A nanobody against a Streptomyces family I36 peptidase inhibitor

How do you grip a surface where aromatic and aliphatic side chains lie among charges and exposed backbone? A binder has to cover the greasy parts while giving partners to the polar groups it buries. That is the problem posed by the strands and loops of our target, a family I36 peptidase inhibitor from Streptomyces. The structures and changes in binding we discuss are all computed, and none is measured.

Here is the target: MRSIRKVSALLAVTASVATLGLASSPAHAAVDYAGCRSGYVCIYPDASWNNSRPEHDYYTYGVHQLYDEFGVHRVFNNQTGGAVVRLCTDRAGRNCTASMGAFLYEDINLTPYNSIKLSTS

And here is the starting nanobody, our first running best: QVQLVESGGGLVQAGGSLRLSCAASGFTFKINFMGWYRQAPGKQRELVAAIDPEGPAGYADFVKGRFTISRGNAKNTVYLQMNSLSVEDTAVYYCATNLRLSRLFSNEWYWGQGTQVTVSS

Modelled complex:
């Protein structure tokens, strides 16, 4: 009877743990923001929007090398379709951070990072 | 505990106006993105407008200059002024934020309960 109650609790728990409560980032419509075009990842020169003037933008999935990015920079993921960005210490996109989801930004010391990776997940 | 409470929805004739409010508590309002999202029946939740404490407002293309997002930091409140409403604007409108806790690269979105906007022809 305890195993049956665990199954019954599973049914009730699955109903109580509605997928809505654990939803990831929402789907985004195309929105240009702070000088970063929809679909792009942007890096700013410091920990600010720099009057809506990013210093670099990246569009294609894959690894993009970073050159002479020292100190704290704003990294903004304005990609669509739930695409993510990672910062990697290796120039070939290895040894990466966890992913940052769409329409999120972080002010990050970029000094140890040598590449940025854009991907669908 | 993070709380977002939307208000100001209702029934309005096409061409009319509504002003939505979102009262925020349980986090540091002045340093986070605040956004308005909407969801019509059978559709994905989509970004309407977003505002950062430091930077500009951003709007989805379908807004077409009809809506204005603003924030009152003294009241921990974000607003959406909606003008020239059409039937296509009928949806539940949600206030949302993304919290940057001490965890690096977190995709933790927080949502209000939503406020219904219904535009009649």
């Amino acid at each position: 009877m305890r195993s049956i109650r665990k199954v019954s609790a599973l049914l009730a728990v699955t109903a109580s743990v509605a997928t809505l409560g654990l939803a990831s980032s929402p789907a985004h419509a195309a929105v240009d923001y702070a000088g970063c075009r929809s679909g792009y990842v942007c890096i700013y020169p410091d920990a600010s929007w720099n009057n809506s003037r990013p210093e670099h933008d990246y569009y294609t999935y894959g690894v993009h090398q970073l050159y002479d990015e020292f100190g704290v920079h704003r990294v903004f993921n304005n990609q669509t379709g739930g695409a993510v960005v990672r910062l990697c210490t290796d120039r070939a996109g290895r040894n990466c951070t966890a992913s940052m989801g769409a329409f999120l930004y972080e002010d990050i010391n970029l000094t140890p990072y040598n590449s940025i990776k854009l991907s669908t997940s | 505990q993070v709380q977002l409470v939307e208000s100001g929805g209702g029934l309005v004739q096409a061409g009319g106006s509504l002003r939505l409010s979102c009262a925020a508590s349980g986090f540091t309002f002045k340093i986070n993105f605040m956004g308005w999202y909407r969801q019509a029946p059978g559709k994905q939740r989509e970004l309407v407008a977003a505002i950062d404490p430091e930077g500009p407002a951003g709007y989805a293309d379908f807004v077409k200059g009809r809506f204005t997002i603003s924030r009152g930091n003294a009241k921990n409140t974000v607003y959406l002024q909606m003008n020239s409403l059409s039937v296509e604007d009928t949806a539940v409108y949600y206030c949302a934020t993304n919290l940057r806790l001490s965890r690096l690269f977190s995709n933790e979105w927080y949502w209000g309960q939503g406020t219904q906007v219904t535009v009649s022809s």

Residues are numbered sequentially along each chain, without an antibody numbering scheme.

We begin with G55F in CDR2, whose predicted effect is much weaker binding. The glycine only brushes target Tyr33 and Trp49, and with phenylalanine no reliable binding pose emerges. Perhaps the loop lacks room for a ring, or needs glycine's flexibility.

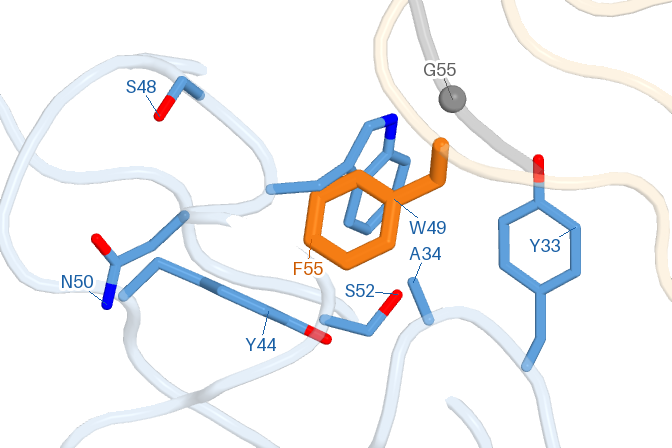
G55F laid onto the earlier pose near target Tyr33 and Trp49, with the old side chain gray, the new one orange and target residues blue. The close-ups each come from a single predicted structure, whose polar contacts are dashed; some don't hold up in repeat predictions, and the text doesn't count them.

The binder with I51V, also in CDR2, is predicted to outbind the running best. Either side chain merely grazes target Tyr33. Over in CDR3, however, Phe105 and Asn107 gain hydrogen bonds to target Glu106, and Asn107 replaces Arg100 in bonding to the backbone of target Tyr105. The benefit seems indirect, and we carry Val51 forward.

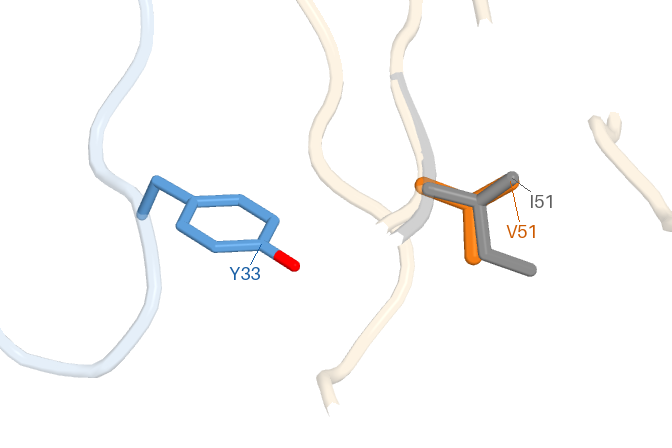
I51V beside target Tyr33.

Introducing A57T into CDR2 lowers the predicted affinity. Threonine, like alanine, hardly reaches target Tyr33. Binder Asn107 loses its new hydrogen bonds, which may matter, but nothing local explains the decline.

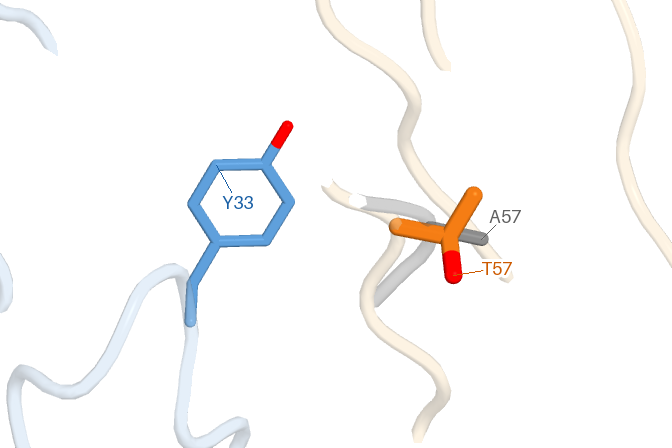
A57T beside target Tyr33.

The variant combining E54Y, G55V and G58P in CDR2 with R100E in CDR3 is expected to bind far less tightly than the running best. It cannot be placed with confidence. Binder Arg100 had a salt bridge to target Asp107, which glutamate would repel, and replacing both glycines may strain CDR2. We cannot separate these effects.

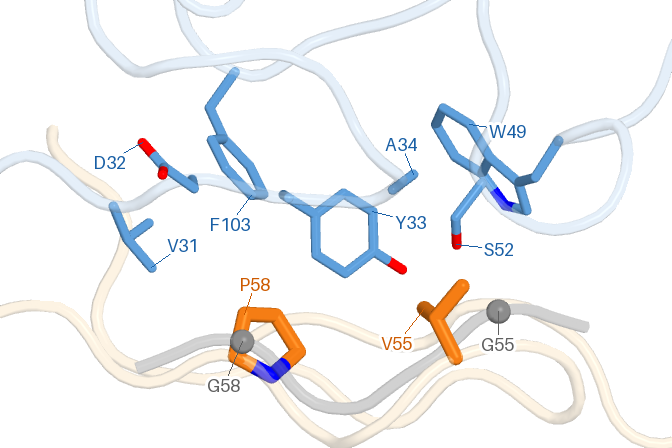
G55V and G58P near target Asp32, Tyr33 and Trp49.

If we make F33P, D52L, G58A and F105S, across all three CDRs, binding is predicted to be much poorer. Binder Phe33 sat among target Tyr33, Trp49, Phe76, Phe103 and Tyr105. Binder Asp52 hydrogen-bonded into that aromatic cluster, while binder Phe105 covered a patch including target Leu87 and Ile108. Removing so much together plausibly explains why no dependable pose remains.

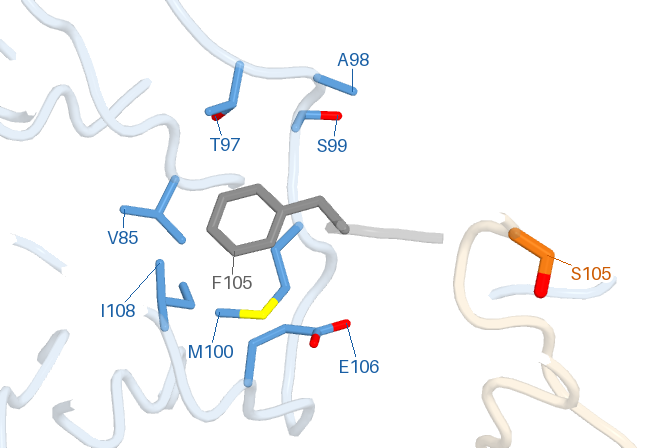
F105S laid onto the earlier pose, near target Thr97, Ala98 and Ile108.

For F29Y in CDR1 with N98L, L104S and N107R in CDR3, the computed verdict is greatly worsened binding. Position 29 stays off the interface, and positions 98 and 107 still rest against target Leu104. But the pose shifts, serine gives up leucine's contact with target Ile108, and arginine loses asparagine's hydrogen bonds. Any of these might contribute.

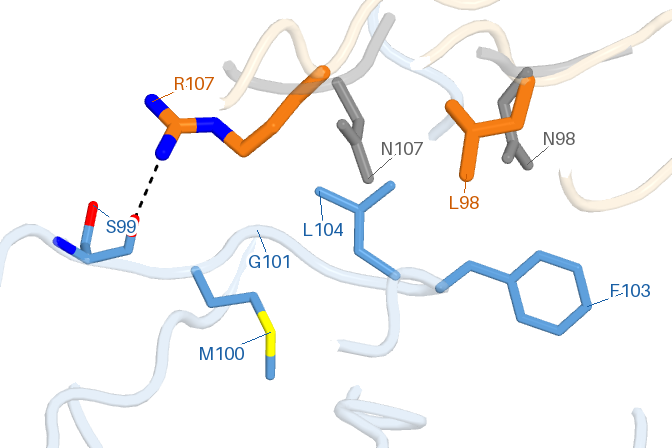
N107R and N98L near target Phe103 and Leu104, with the old binder laid onto the new pose.

The expected effect of G58S, in CDR2, is that binding gets far weaker. Where glycine skimmed the surface, serine hydrogen-bonds to the backbone of target Asp32 and leans on target Tyr33. Binder Asn107 loses a hydrogen bond, but the contacts hardly explain so large a drop. The loop may need a shape that glycine adopts more easily.

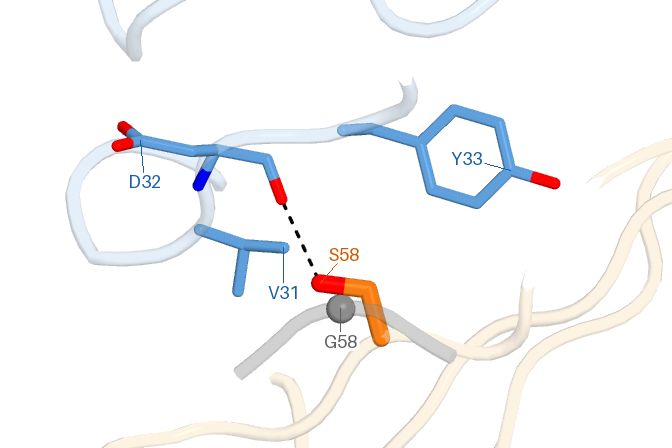
G58S beside target Val31, Asp32 and Tyr33.

The binder with F33L, G55T, R103Y and F105P is expected to fall far short of the running best. In a shifted pose, its Thr55 gains a hydrogen bond to target Ser52, but its Leu33 reaches less of the aromatic cluster and its Tyr103 makes no lasting contact. Of the broad patch under binder Phe105, proline retains only target Met100, a plausible cost that this step does not isolate.

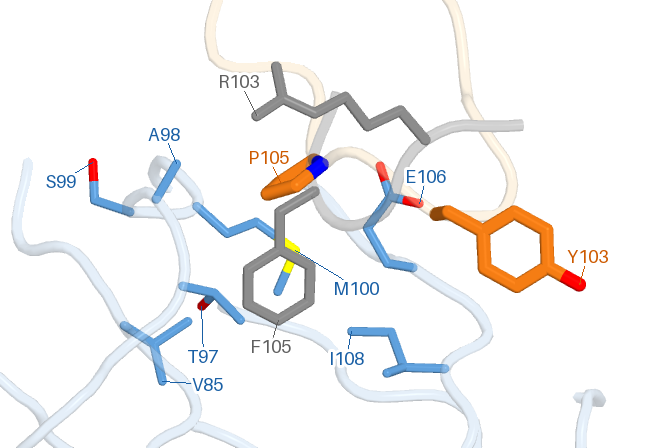
F105P and R103Y with target Met100, Glu106 and Ile108.

Introducing F33T, A50Y, V51S and L104T sharply lowers the modelled affinity and leaves the pose uncertain. Binder Phe33 and Ala50 both lay against target Phe103, so shrinking one while enlarging the other may spoil the fit. The other two mutations could also be responsible.

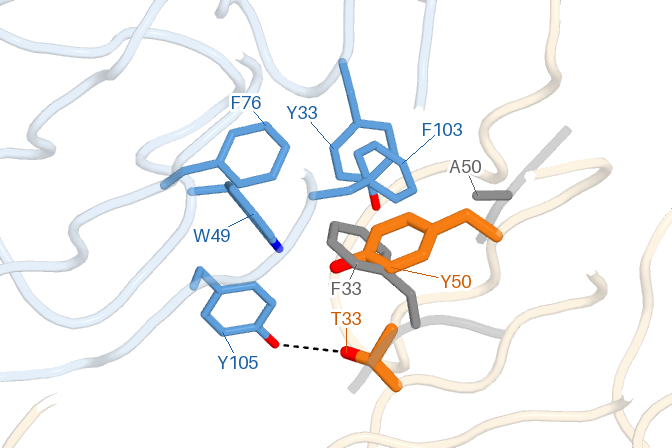
F33T and A50Y near target Tyr33, Phe103 and Tyr105.

The W109F variant, altered in CDR3, is predicted to bind less tightly than the running best. Tryptophan spans target Pro26, Phe103 and Leu104, whereas phenylalanine reaches only Pro26. The larger ring apparently helps by bridging a target loop and strand.

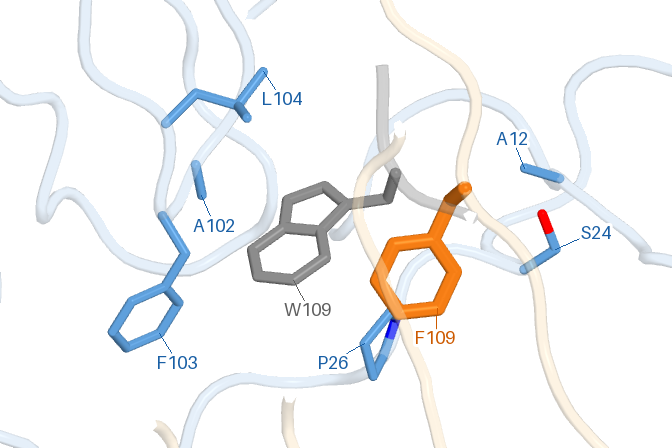
W109F with target Pro26, Phe103 and Leu104.

If F33I is made alone, binding is expected to be comparable. Isoleucine keeps the target's aromatic cluster except Trp49, and the pose shifts, trading contacts elsewhere. So a ring seems dispensable at this CDR1 position, though the running best stays unchanged.

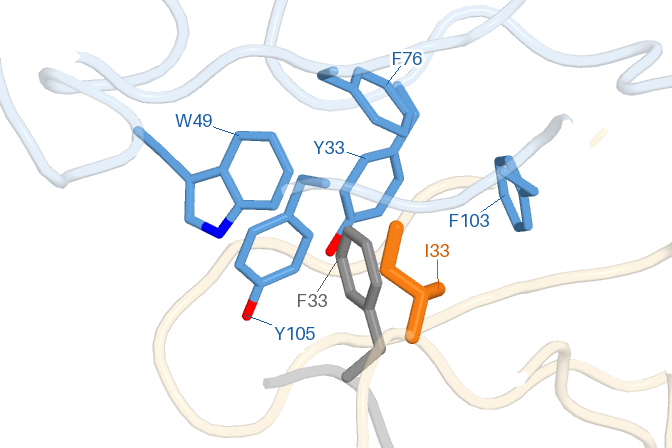
F33I among target Tyr33, Trp49, Phe76, Phe103 and Tyr105.

For F33K, A57T, R100K and L104P together, the predicted verdict is improved binding. The pose shifts, and binder Lys33 touches fewer rings than phenylalanine did, but lies along target Tyr33 and Phe103 and hydrogen-bonds to the latter's backbone. Binder Lys100 exchanges arginine's salt bridge for packing against target Tyr105 and a bond to its backbone. Lysine may suit such places because it carries a hydrogen-bond donor on a greasy stem. Binder Thr57 stays marginal, and Pro104 lets go of target Ile108. No single mutation can take the credit, and all four go forward.

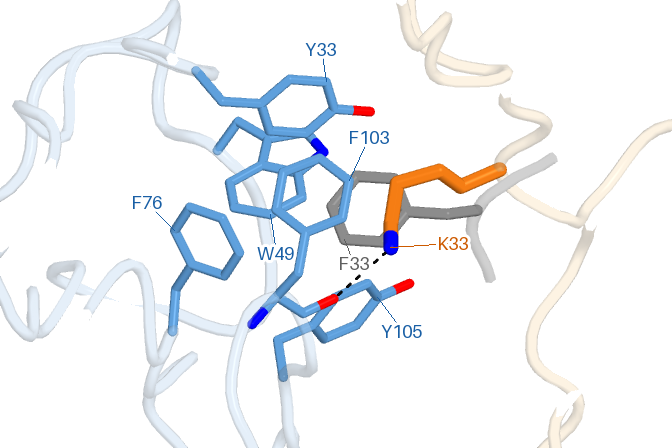
F33K with target Tyr33, Phe103 and neighboring aromatic residues.

The predicted effect of V51N, Y59K, S106T and E108D is much weaker binding. No convincing pose is found. The original residues, the first two in CDR2 and the others in CDR3, touched the target lightly at most, so their contacts offer no explanation.

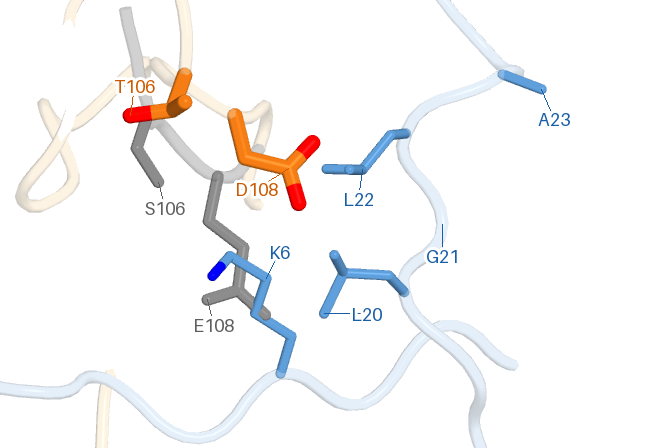
E108D and S106T with target Lys6, Leu20 and Leu22.

The binder with K33F, V51I, P56V and N107A is predicted to underperform the running best by a wide margin. Its Val56 and Ala107 find contacts, and its Ile51 remains peripheral. In the shifted pose, though, the restored phenylalanine meets only target Phe103, without lysine's hydrogen bond, and binder Asp52 loses its side-chain hold on target Tyr33. Those losses may outweigh the gains.

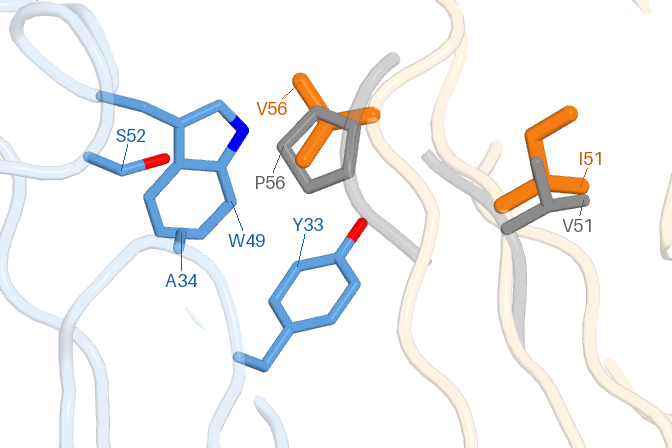
P56V and V51I near target Tyr33, Ala34 and Trp49.

Introducing V51I by itself keeps the predicted affinity about level. Both residues again just graze target Tyr33. Valine stays, but its earlier advantage appears to depend on the surrounding sequence, and this reversal alone cannot account for the previous step.

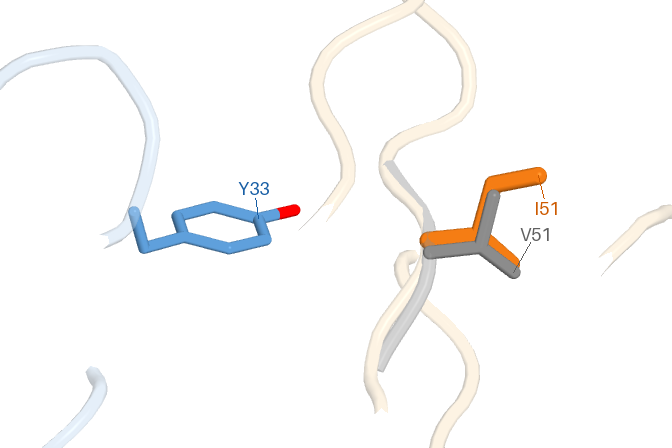
V51I beside target Tyr33.

The variant with K33L, V51F, F105H and W109Y is expected to bind less tightly than the running best. As the pose shifts, binder Leu33 trades lysine's hydrogen bond for wider aromatic contact, while Phe51 scarcely meets the target. Binder His105 adds a hydrogen bond to target Glu106 but leaves target Thr97 and Ala98, and binder Tyr109 loses tryptophan's packing around target Pro26. That loss fits what W109F suggested, although it is not isolated here.

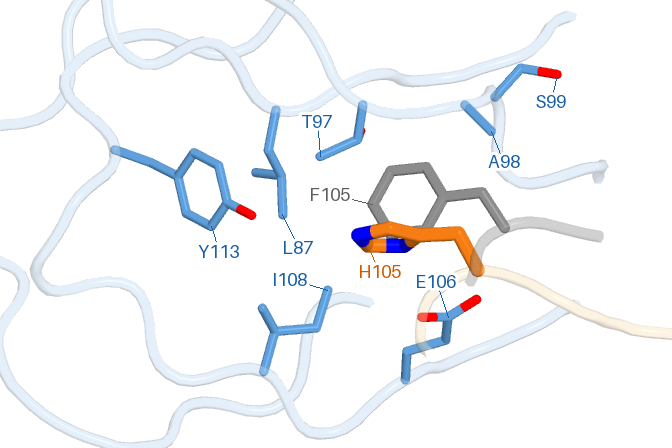
F105H with target Thr97, Ala98, Glu106 and Ile108.

The best design overall therefore carries F33K, I51V, A57T, R100K and L104P. It has a confidently modelled interface and is predicted to bind far better than the start.

Here is its sequence: QVQLVESGGGLVQAGGSLRLSCAASGFTFKINKMGWYRQAPGKQRELVAAVDPEGPTGYADFVKGRFTISRGNAKNTVYLQMNSLSVEDTAVYYCATNLKLSRPFSNEWYWGQGTQVTVSS

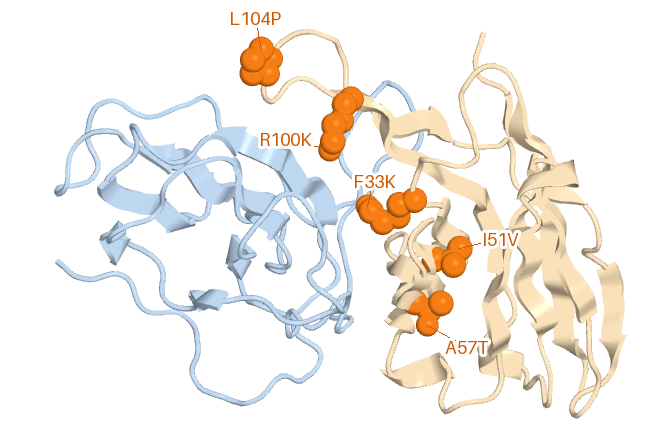
The final complex, with the target pale blue, the binder pale orange and the side chains changed from the start as orange spheres.

So what does this target want? At its aromatic cluster, the predictions favor packing combined with hydrogen bonds: binder Asp52 engages target Tyr33 and Trp49, while binder Lys33 and Lys100, adopted as part of a group, reach the backbone of target Phe103 and Tyr105. Nearby, binder Glu54 pairs with target Arg74. The predictions also favor large rings in CDR3, with Phe105 against target Ala98 and Ile108, and Trp109 bridging target Pro26 and Leu104. The binder's framework adds hydrophobic support through Tyr37, Leu47 and Trp111.

On the evidence of single mutations, the predictions disfavor a smaller ring at binder position 109, phenylalanine in place of Gly55, and even serine in place of Gly58. Those glycines hardly meet the target, yet the modelled binder does best when it keeps them.